# Editing an antibody Fv against an Actinomycetota antitoxin

The target is an antitoxin from Actinomycetota: MNEKLDAISDQLRTISDDLADIAIEALREAIDDKEFSGKRPEVERRVTRARRAVDKAAGILNESPGPSSP

The starting Fv, with heavy (H:) and light (L:) chains each numbered sequentially: VH: EVQLVESGGDLVKPGGSLKLSCAASGFTFRRYVMSWVRQTPDKRLEWVATILRSGKGTYYPDTVKGRFTISRDNAKNTLYLQMSSLKSEDTAMYYCTRWFLDYDDDEFSQGYWGQGTSVTVSS VL: NIMMTQSPSSLAVSAGEKVTMNCKSSQSFLLSGNGKNFLAWYQQKPGQSPKLLIYWASTRESGVPDRFTGSGSGTDFTLTISSVQTEDLAVYYCHQDVPLPTLTFGGGTKLEIK

Predicted starting complex, target first:
Amino acid sequence: MNEKLDAISDQLRTISDDLADIAIEALREAIDDKEFSGKRPEVERRVTRARRAVDKAAGILNESPGPSSP
Amino acid sequence: EVQLVESGGDLVKPGGSLKLSCAASGFTFRRYVMSWVRQTPDKRLEWVATILRSGKGTYYPDTVKGRFTISRDNAKNTLYLQMSSLKSEDTAMYYCTRWFLDYDDDEFSQGYWGQGTSVTVSS
Amino acid sequence: NIMMTQSPSSLAVSAGEKVTMNCKSSQSFLLSGNGKNFLAWYQQKPGQSPKLLIYWASTRESGVPDRFTGSGSGTDFTLTISSVQTEDLAVYYCHQDVPLPTLTFGGGTKLEIK
């Protein structure tokens, strides 16, 4: 069981790192646009929120066993 | 503790080549964007290259594009800068720098800098 | 490309005096979504690497004395040292820290103590 959770947590952290890179690329493309509005592009904001959720999920899988076990 | 230790700086002639290394420790290297920033003798700071976490995204200013290549080895926690066709204006202290690059992370605004390695391009 | 201009390029003051230095950006760093001005100030003392002093335009990094104050918004930013001390001898750089792969620095303001 712990081996499976660790494997999934590692995959989630890789996804998180990829999402972080995508967010940077999206912002770069928006700022290079001649019509840049000075606002965060919607795709960057959505990717950043998704990354936060993935990080939270990975963190939950790495939590030490708590006192709440039966 | 976070450490960035640059090496490989040297005195080279114009047209020469040099490879810089940066050994990282004290943090999860693959989770950070890495950059080289140089400080010229007049104390100006100039961005030189950036490499994204995966190593797939690389960015350069026009002044070094085509001459410098940034790379990273996430298994060895090491950042590299391969420099070729060196010019006298490349003379500088070269810093390895770490960046998180995230809007909503309290740690993002913290750029972490190594001690630097000195490159002199002179006849 | 984003350009950042610092002024003055240098100044010399006596200990205890107030110092103000400016940074102007060709683009606004106040992006909608989180309300932060993505501008940082770095201090580089002689023989040392640059160290973060202030981020988000006005937030002091841990351990930075209260005499350092960052202010400004949009394209115009100011670093103020309310009572300069001899250890404040340094070059001060502003830096755009919007999450971009390209890094932009001001030209620096050199502070000397008479």
């Amino acid at each position: 069981m712990n081996e499976k959770l660790d494997a999934i947590s590692d995959q989630l952290r890789t996804i998180s790192d990829d999402l972080a890179d995508i967010a940077i690329e999206a912002l770069r493309e928006a700022i290079d646009d001649k019509e840049f509005s000075g606002k965060r592009p919607e795709v960057e904001r959505r990717v950043t929120r998704a990354r936060r959720a993935v990080d939270k999920a990975a963190g939950i899988l790495n939590e030490s066993p708590g006192p709440s076990s039966p | 503790e976070v450490q960035l230790v640059e090496s490989g700086g040297d005195l080279v002639k114009p047209g020469g080549s040099l490879k810089l290394s940066c050994a990282a420790s004290g943090f999860t290297f693959r989770r950070y964007v890495m950059s080289w920033v140089r400080q010229t003798p007049d104390k100006r700071l100039e961005w030189v290259a950036t490499i994204l976490r995966s190593g797939k995204g690389t960015y350069y200013p026009d002044t070094v594009k085509g001459r410098f290549t940034i790379s990273r080895d996430n298994a060895k926690n090491t950042l590299y800068l391969q420099m070729s066709s060196l010019k006298s204006e490349d003379t500088a202290m070269y810093y390895c720098t770490r960046w998180f690059l995230d809007y909503d992370d309290d740690e993002f605004s913290q750029g972490y800098w190594g001690q630097g390695t000195s490159v002199t391009v002179s006849s | 490309n984003i350009m950042m201009t610092q002024s003055p390029s240098s100044l010399a003051v006596s200990a205890g005096e107030k110092v103000t230095m400016n940074c102007k950006s060709s683009q606004s760093f106040l992006l909608s979504g989180n309300g932060k001005n993505f501008l940082a100030w770095y201090q580089q003392k002689p023989g040392q690497s640059p160290k973060l002093l202030i981020y988000w335009a006005s937030t002091r990094e841990s351990g930075v004395p209260d005499r350092f104050t960052g202010s400004g918004s949009g394209t115009d930013f100011t670093l103020t040292i309310s009572s300069v001390q001899t250890e404040d001898l340094a070059v001060y750089y502003c830096h755009q820290d919007v999450p971009l792969p390209t890094l932009t620095f001001g030209g620096g303001t050199k502070l000397e103590i008479k």

All structures and outcomes here are computed predictions, and none has been confirmed by experiment.

## Trial 1

H:Leu52Arg and H:Leu101Arg together sharply reduce predicted binding. In the starting design, H:Leu52 in CDR-H2 lies against the target's Asp21, Ile24 and Glu25, while H:Leu101 in CDR-H3 also touches Ile24. The variant cannot be placed reliably, so its contacts are unknown. Two long, charged side chains are plausibly poor company for that isoleucine, despite the acids nearby.

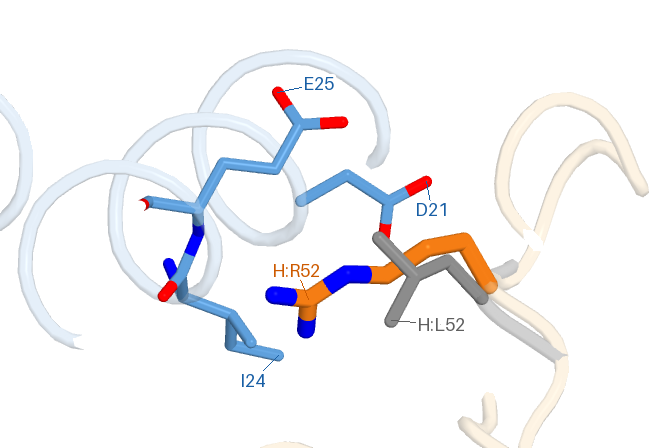
H:Leu52Arg, overlaid on the earlier pose, with the old side chain in gray, the new in orange and target Asp21, Ile24 and Glu25 in blue. Dashes in these pictures mark polar contacts in a single prediction; the text counts only contacts that most of the models share.

## Trial 2

With H:Arg53His and H:Tyr59Arg, both in CDR-H2, predicted binding is essentially unchanged, and the starting design stays. H:Arg53 rests on the target's Asp17, Ala20 and Asp21 and forms a salt bridge with Asp21. Histidine trades that bridge for a hydrogen bond, still covers Asp17 and Ala20, and adds Ile24, so a full positive charge seems dispensable here. Either residue at H:59 only grazes target Glu25.

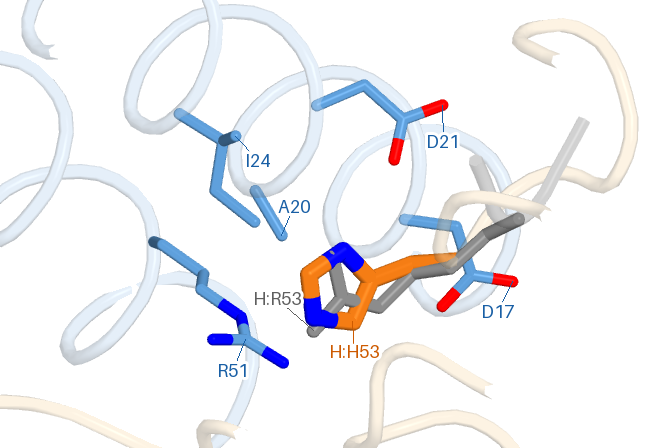
H:Arg53His with target Asp17, Ala20, Asp21 and Ile24.

## Trial 3

The combination of H:Ser54Arg, L:Leu31Gly, L:Val98Ile and L:Pro99Gln reduces predicted binding. H:Arg54 picks up packing on target Asp18, and L:Gln99 gains a backbone-mediated hydrogen bond with Arg28. However, glycine at L:31 in CDR-L1 gives up the leucine's hold on target Gly38 and Arg40. In CDR-L3, positions L:98 to L:100 all lose touch with target Leu27. The lost packing probably outweighs the gains.

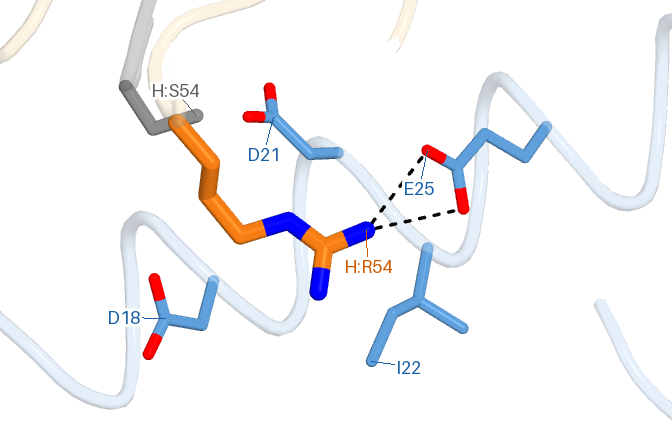
H:Ser54Arg with target Asp18, Asp21, Ile22 and Glu25.

## Trial 4

Predicted binding improves with H:Gly57Ser, L:Gly33Asp, L:Val98Leu and L:Pro99Asp, and all four are carried forward. Neither glycine had a steady contact. Now H:Ser57 hydrogen-bonds to target Glu25, while L:Asp33 packs against Lys39 and Arg40, hydrogen-bonds to the Arg40 backbone and forms a salt bridge with Arg45. An acid is a natural partner for this basic stretch, and neighboring L:Ser32 also gains hydrogen bonds to the Gly38 backbone.

In CDR-L3, L:Leu98 settles on target Ile31. L:Asp99 exchanges the proline's Leu27 contact for Arg28 and Ile31, though it sits near the like-charged Asp32, and L:Leu100 loses packing. The credit cannot be divided among the edits.

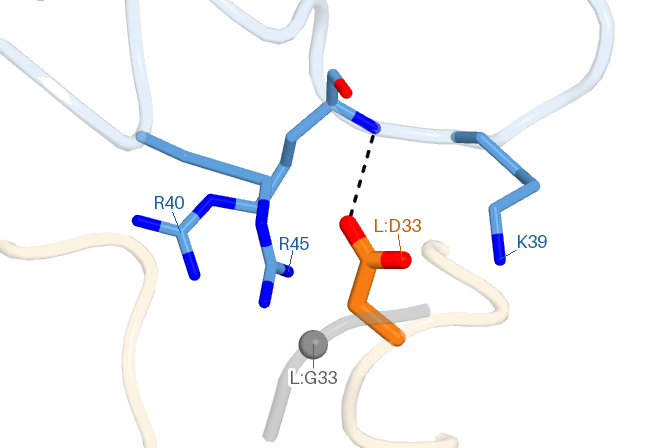
L:Gly33Asp with target Lys39, Arg40 and Arg45.

## Trial 5

H:Arg53Ser with H:Tyr103Trp brings a large reduction in predicted binding. Serine keeps the backbone-mediated hydrogen bond with target Asp21 but loses the salt bridge and the packing along Asp17, Ala20 and Asp21. In CDR-H3, tryptophan retains the tyrosine's Leu27 contact and also touches Arg40. The contacts make the shortened H:53 the likelier cause, although the larger ring may carry its own cost.

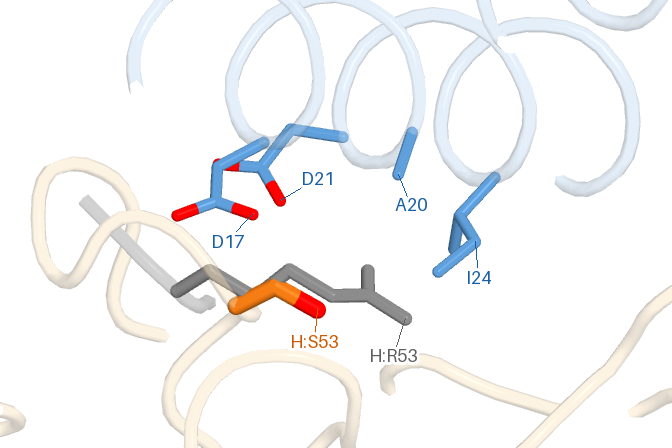
H:Arg53Ser with target Asp17, Ala20, Asp21 and Ile24.

## Trial 6

Combining H:Gly26Ser, H:Leu52Lys, H:Tyr103Trp and L:Leu31Tyr greatly reduces predicted binding. No dependable pose emerges. H:Gly26 had no steady contact, but the other three residues all packed on the target: H:Leu52 on Asp21 and Glu25, H:Tyr103 on Leu27, and L:Leu31 on Arg40. This repeats the pattern seen with a basic residue at H:52, and also with tryptophan at H:103, without isolating either.

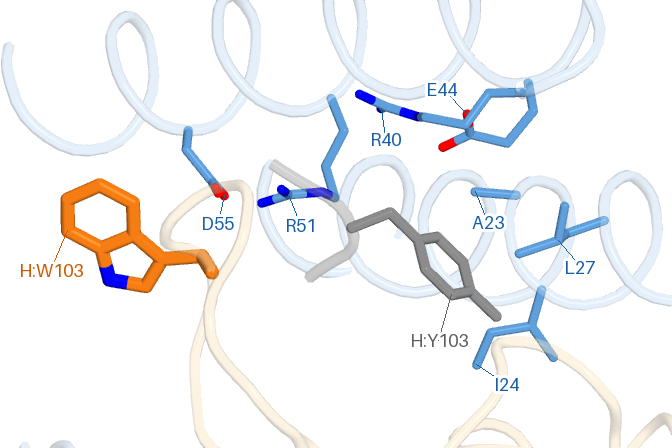
H:Tyr103Trp, overlaid on the earlier pose, with target residues including Leu27, Arg40 and Glu44.

## Trial 7

L:Phe38Tyr and L:Pro101Thr improve predicted binding, and both join the best design so far. The proline in CDR-L3 packed on target Ile24 and Arg28. Threonine lets go of Ile24 but stays against Arg28 and adds a hydrogen bond to it, which proline's ring cannot offer. H:Tyr103 also gains target Glu44, and L:Leu98 gains Leu27. Neither ring at L:38 makes steady target contact, so any contribution there is presumably indirect.

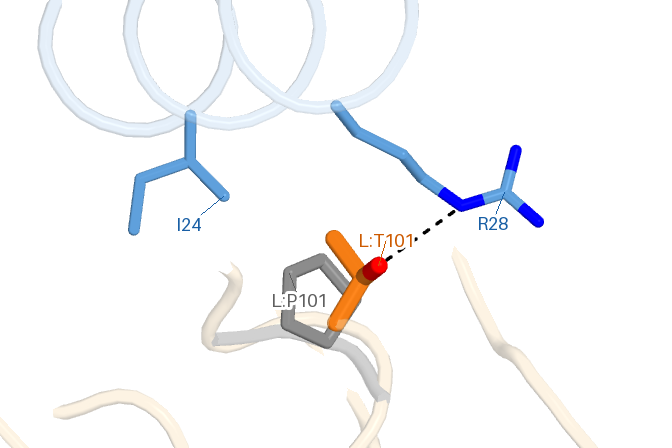
L:Pro101Thr with target Ile24 and Arg28.

## Trial 8

After H:Ser54Thr, L:Phe29Leu, L:Asp99Ser and L:Thr101Val, predicted binding is about the same, and the edits are not kept. H:Thr54 preserves the serine's hydrogen bonds to target Asp21 and adds packing on Asp17, Asp18 and Asp21. Meanwhile, L:Ser99 loses Arg28 and only skims Ile31, and L:Val101 packs on Arg28 without the hydrogen bond. L:29 remains out of contact. Gains on the heavy chain may offset losses on the light.

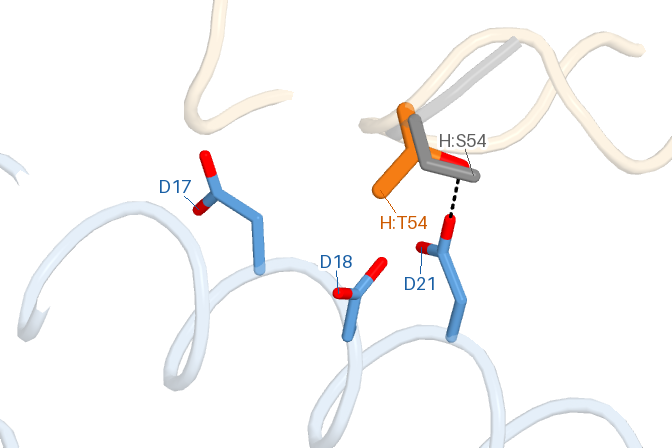
H:Ser54Thr with target Asp17, Asp18 and Asp21.

## Trial 9

H:Lys56Arg plus L:Thr102Ala leaves predicted binding effectively unchanged, so the best design so far stands. In CDR-H2, arginine turns the lysine's glancing contact with target Asp18 into a salt bridge, while the alanine drops a marginal contact with Arg28. An ion pair at the rim may be worth little, because water already solvates both partners well.

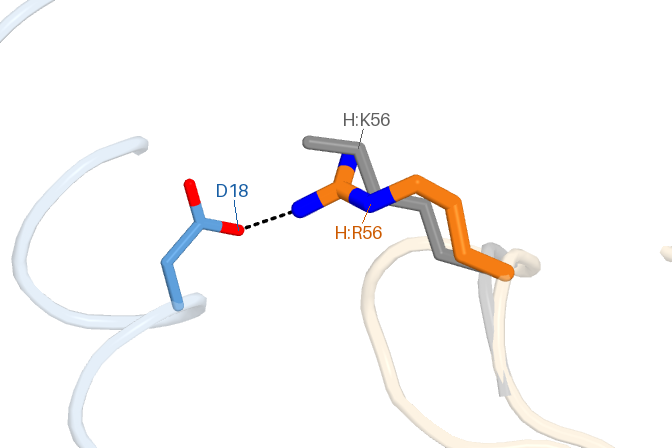
H:Lys56Arg with target Asp18.

## Trial 10

Making H:Arg31Tyr and H:Arg53Gly together reduces predicted binding. H:Arg31 in CDR-H1 hydrogen-bonded to target Ser16 and formed salt bridges with Asp17 and Asp55, whereas tyrosine holds no steady contact. H:Gly53 keeps only the backbone-mediated bond with Asp21. H:Ser54 and H:Lys56 pick up Asp17 and Asp18 respectively, but this apparently cannot replace two long side chains on the acidic helix face.

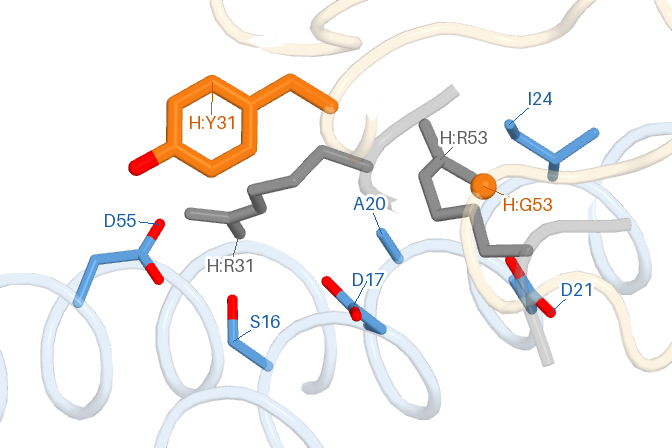
H:Arg53Gly and H:Arg31Tyr with target Ser16, Asp17, Ala20, Asp21 and Asp55.

## Trial 11

Predicted binding is much reduced by H:Arg53Lys and L:Leu31Asn. Lysine still lies on target Asp17 and Ala20 but loses the packing and salt bridge with Asp21, and H:Arg31 loses its bridge to Asp17. L:Asn31 merely brushes Gly38 and Arg40, where leucine packed on Arg40. Since histidine was tolerated at H:53, a flat group that bonds to Asp21 may matter more than charge, though the lost leucine could equally be responsible.

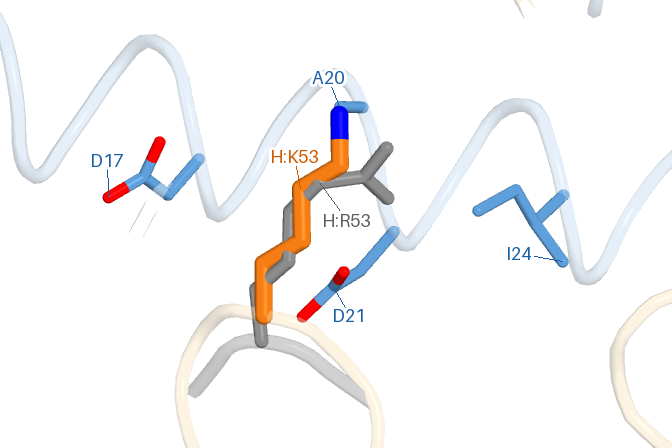
H:Arg53Lys with target Asp17, Ala20, Asp21 and Ile24.

## Trial 12

H:Tyr103Arg, L:Asp33Ser, L:Leu100Ser and L:Thr101Tyr reduce predicted binding by a wide margin. H:Arg103 keeps target Leu27 but loses Arg40 and Glu44. L:Ser33 still touches Arg40, without the aspartate's hydrogen bond to that backbone or its salt bridge to Arg45. L:Ser100 stays on Ile24, and L:Tyr101 packs on Ile24 and Arg28 but loses the hydrogen bond. The weakened grip around Arg40 is a plausible cause.

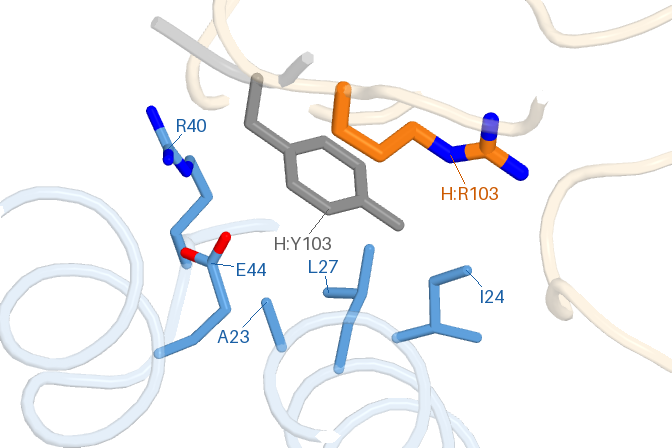
H:Tyr103Arg with target residues including Leu27, Arg40 and Glu44.

## Trial 13

With H:Gly111Leu and L:Ser32Thr, predicted binding is improved, and both edits are retained. Threonine keeps the serine's hydrogen bonds to the backbone of target Gly38 and adds packing there. A glycine leaves its backbone exposed, so an extra methyl group can plausibly nestle close. H:111 in CDR-H3 makes no steady target contact before or after, but leucine might restrain the loop. H:Arg53 also shifts its salt bridge from target Asp21 to Asp17 and takes over the Ser16 hydrogen bond from H:Arg31, coming near the like-charged Arg51.

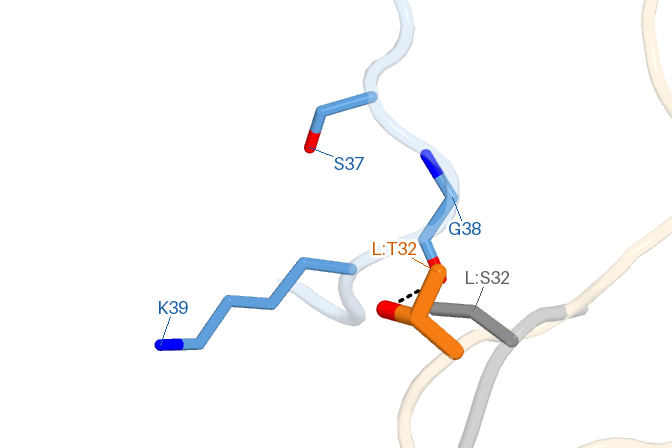
L:Ser32Thr with target Ser37, Gly38 and Lys39.

## Trial 14

A steep reduction in predicted binding follows H:Leu52Asn, H:Phe100Gln, L:Thr101Ile and L:Thr102Trp. H:Asn52 hydrogen-bonds to target Asp21 but releases Ile24 and Glu25. In CDR-H3, H:Phe100 packed on Ala20, Ile24 and Arg51, and glutamine holds none of them. L:Ile101 adds packing on Ile24 and Glu25 at the cost of the Arg28 hydrogen bond, while L:Trp102 leans on Arg28. These additions seem unable to replace the heavy chain's nonpolar cover over Ile24.

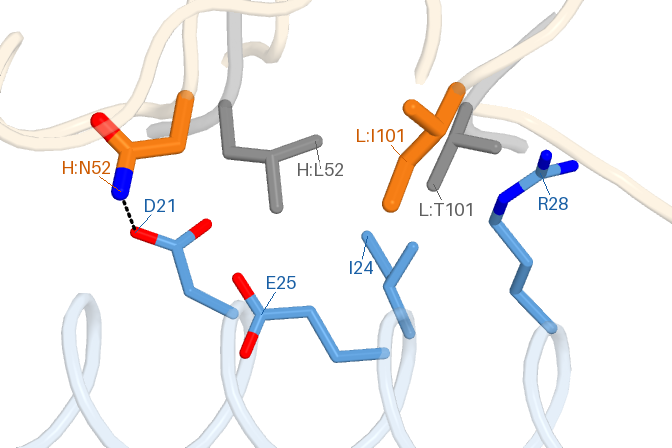
H:Leu52Asn and L:Thr101Ile with target Asp21, Ile24, Glu25 and Arg28.

## Trial 15

The pair L:Asp33Thr and L:Asp99Ser reduces predicted binding. Threonine preserves the packing and hydrogen bond with target Arg40 but loses Lys39. L:Asp99, which by now forms a salt bridge with Arg28, gives way to a serine that hardly reaches Ile31. H:Phe100 also loses its packing. Removing two acids from basic surroundings likely hurts, although L:Ser99 was tolerated among the edits of trial 8.

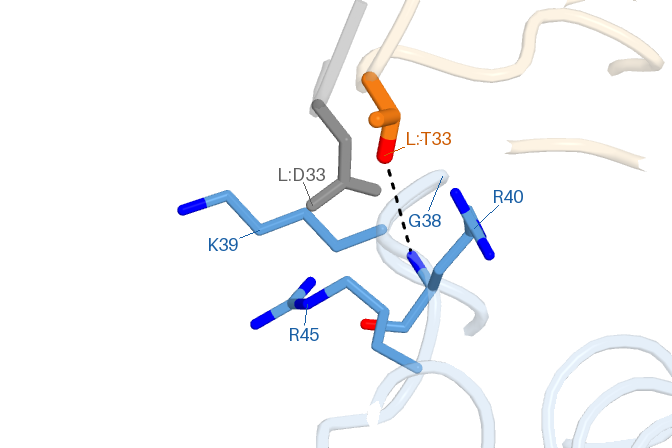
L:Asp33Thr with target Gly38, Lys39, Arg40 and Arg45.

## Trial 16

Predicted binding is reduced with H:Leu101Asp and H:Phe108Pro. Neither CDR-H3 position makes steady target contact in the best design so far or in the variant, so direct contacts do not explain the result. Elsewhere, H:Arg53 loses its bonds to target Ser16 and Asp17, and H:Lys56 loses a salt bridge to Asp18. The two hydrophobic residues may help shape the loop.

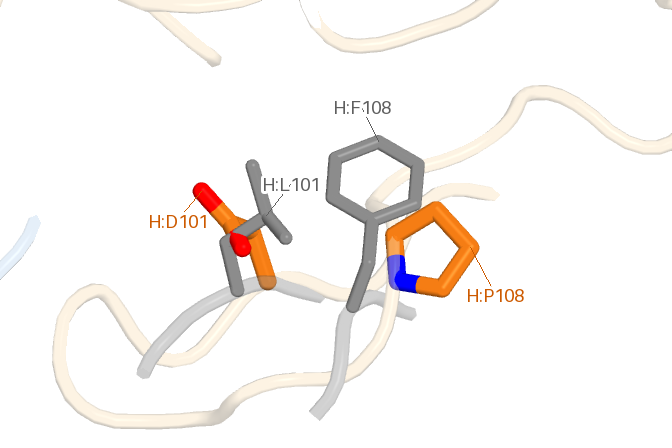
H:Leu101Asp and H:Phe108Pro, with no target residue near enough to be drawn.

## Trial 17

H:Arg30Ser, H:Ser57Lys, L:Leu30Asn and L:Leu31Phe leave predicted binding strongly reduced. H:Ser30 in CDR-H1 gives up the arginine's packing on target Arg13 and its salt bridge to Asp17. H:Lys57 replaces a hydrogen bond to Glu25 with a salt bridge, L:Phe31 spreads beyond Arg40 onto Leu27, Gly38 and Lys39, and L:30 remains marginal. Yet H:Phe100 comes off Ala20 and Ile24, suggesting that the added contacts come at the expense of the central fit.

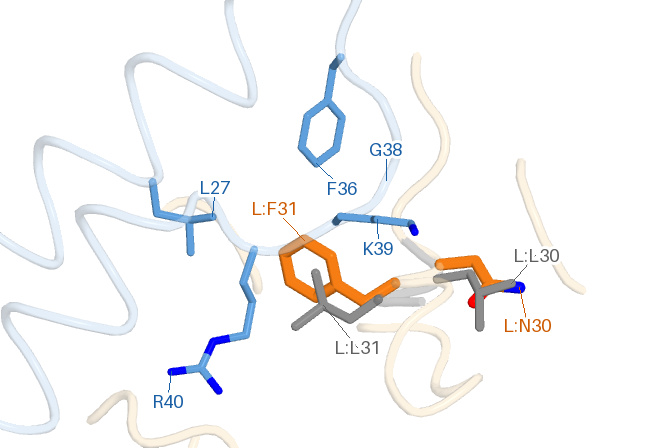
L:Leu31Phe and L:Leu30Asn with target Leu27, Phe36, Gly38, Lys39 and Arg40.

## Trial 18

Together, H:Tyr59Asn, H:Asp104Gln, L:Leu30Gln and L:Leu98Tyr cause a large reduction in predicted binding. H:Tyr59 hydrogen-bonded to target Glu25 and packed on Arg28, while the shorter asparagine scarcely reaches Arg28. In CDR-H3, H:Gln104 rests on Arg52 and forfeits the aspartate's salt bridge to Arg40. L:Tyr98 packs more fully on Ile31 and Phe36, and L:30 still only grazes Gly38. The extra packing apparently does not repay the lost polar bonds.

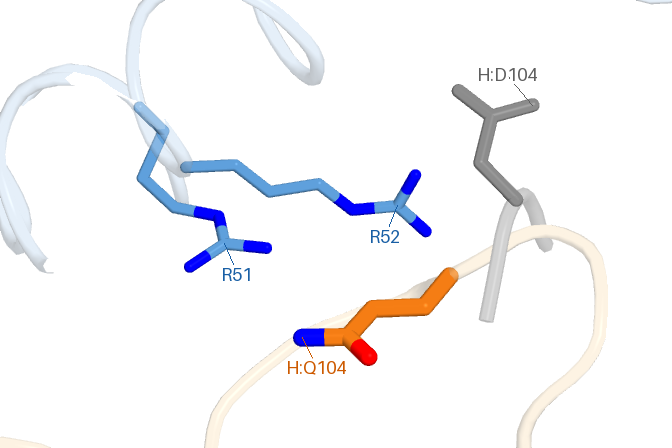
H:Asp104Gln, with the earlier binder overlaid on the new pose, beside target Arg51 and Arg52.

## The final design and what this target favors

The best design overall comes from trial 13, and its predicted binding is greatly improved over the start, with a confidently modelled interface. It carries H:Gly57Ser, H:Gly111Leu, L:Ser32Thr, L:Gly33Asp, L:Phe38Tyr, L:Val98Leu, L:Pro99Asp and L:Pro101Thr.

Its sequence is: VH: EVQLVESGGDLVKPGGSLKLSCAASGFTFRRYVMSWVRQTPDKRLEWVATILRSGKSTYYPDTVKGRFTISRDNAKNTLYLQMSSLKSEDTAMYYCTRWFLDYDDDEFSQLYWGQGTSVTVSS VL: NIMMTQSPSSLAVSAGEKVTMNCKSSQSFLLTDNGKNYLAWYQQKPGQSPKLLIYWASTRESGVPDRFTGSGSGTDFTLTISSVQTEDLAVYYCHQDLDLTTLTFGGGTKLEIK

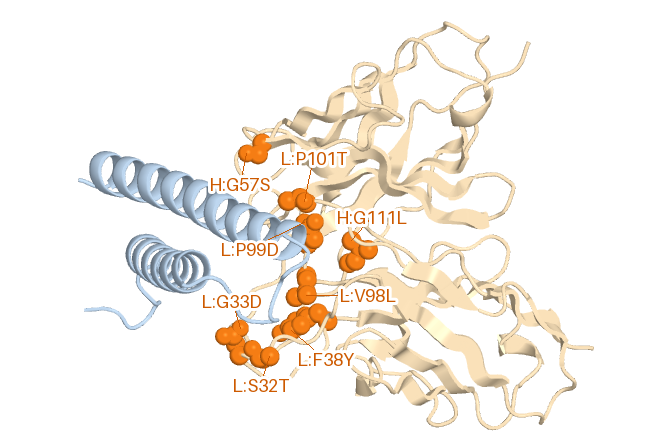
The final complex, with the target in pale blue, the binder in pale orange and the side chains that differ from the start as orange spheres.

Because edits came in groups, preferences at single positions are inferences. At the center, the predictions favor nonpolar cover for target Ala20, Ile24 and Leu27, supplied by H:Leu52, H:Phe100, H:Tyr103 and L:Leu100.

Along the acidic face of Asp17, Asp18, Asp21 and Glu25, they favor basic residues and hydrogen-bond donors: H:Arg30, arginine or histidine at H:53, and hydroxyls at H:54, H:57 and H:59.

The target's basic regions suit acids, with H:Asp102 against Arg51 and Arg52, H:Asp104 and L:Asp33 around Arg40, and L:Asp99 against Arg28. The loop from Gly38 to Arg40 also accepts packing from L:Leu31 and backbone hydrogen bonds from L:Thr32, while a compact residue at L:101, such as threonine, suits Arg28.

The predictions argue against charged or polar replacements for H:Leu52 and H:Phe100, against shortening H:53 to serine or glycine, and against stripping away those acids. Every variant that replaced H:Tyr103, L:Leu31 or H:Leu101 also lost ground, even though H:Leu101 has no steady target contact in the final model. An extra salt bridge or a larger ring at the rim is not expected to make up for lost central packing.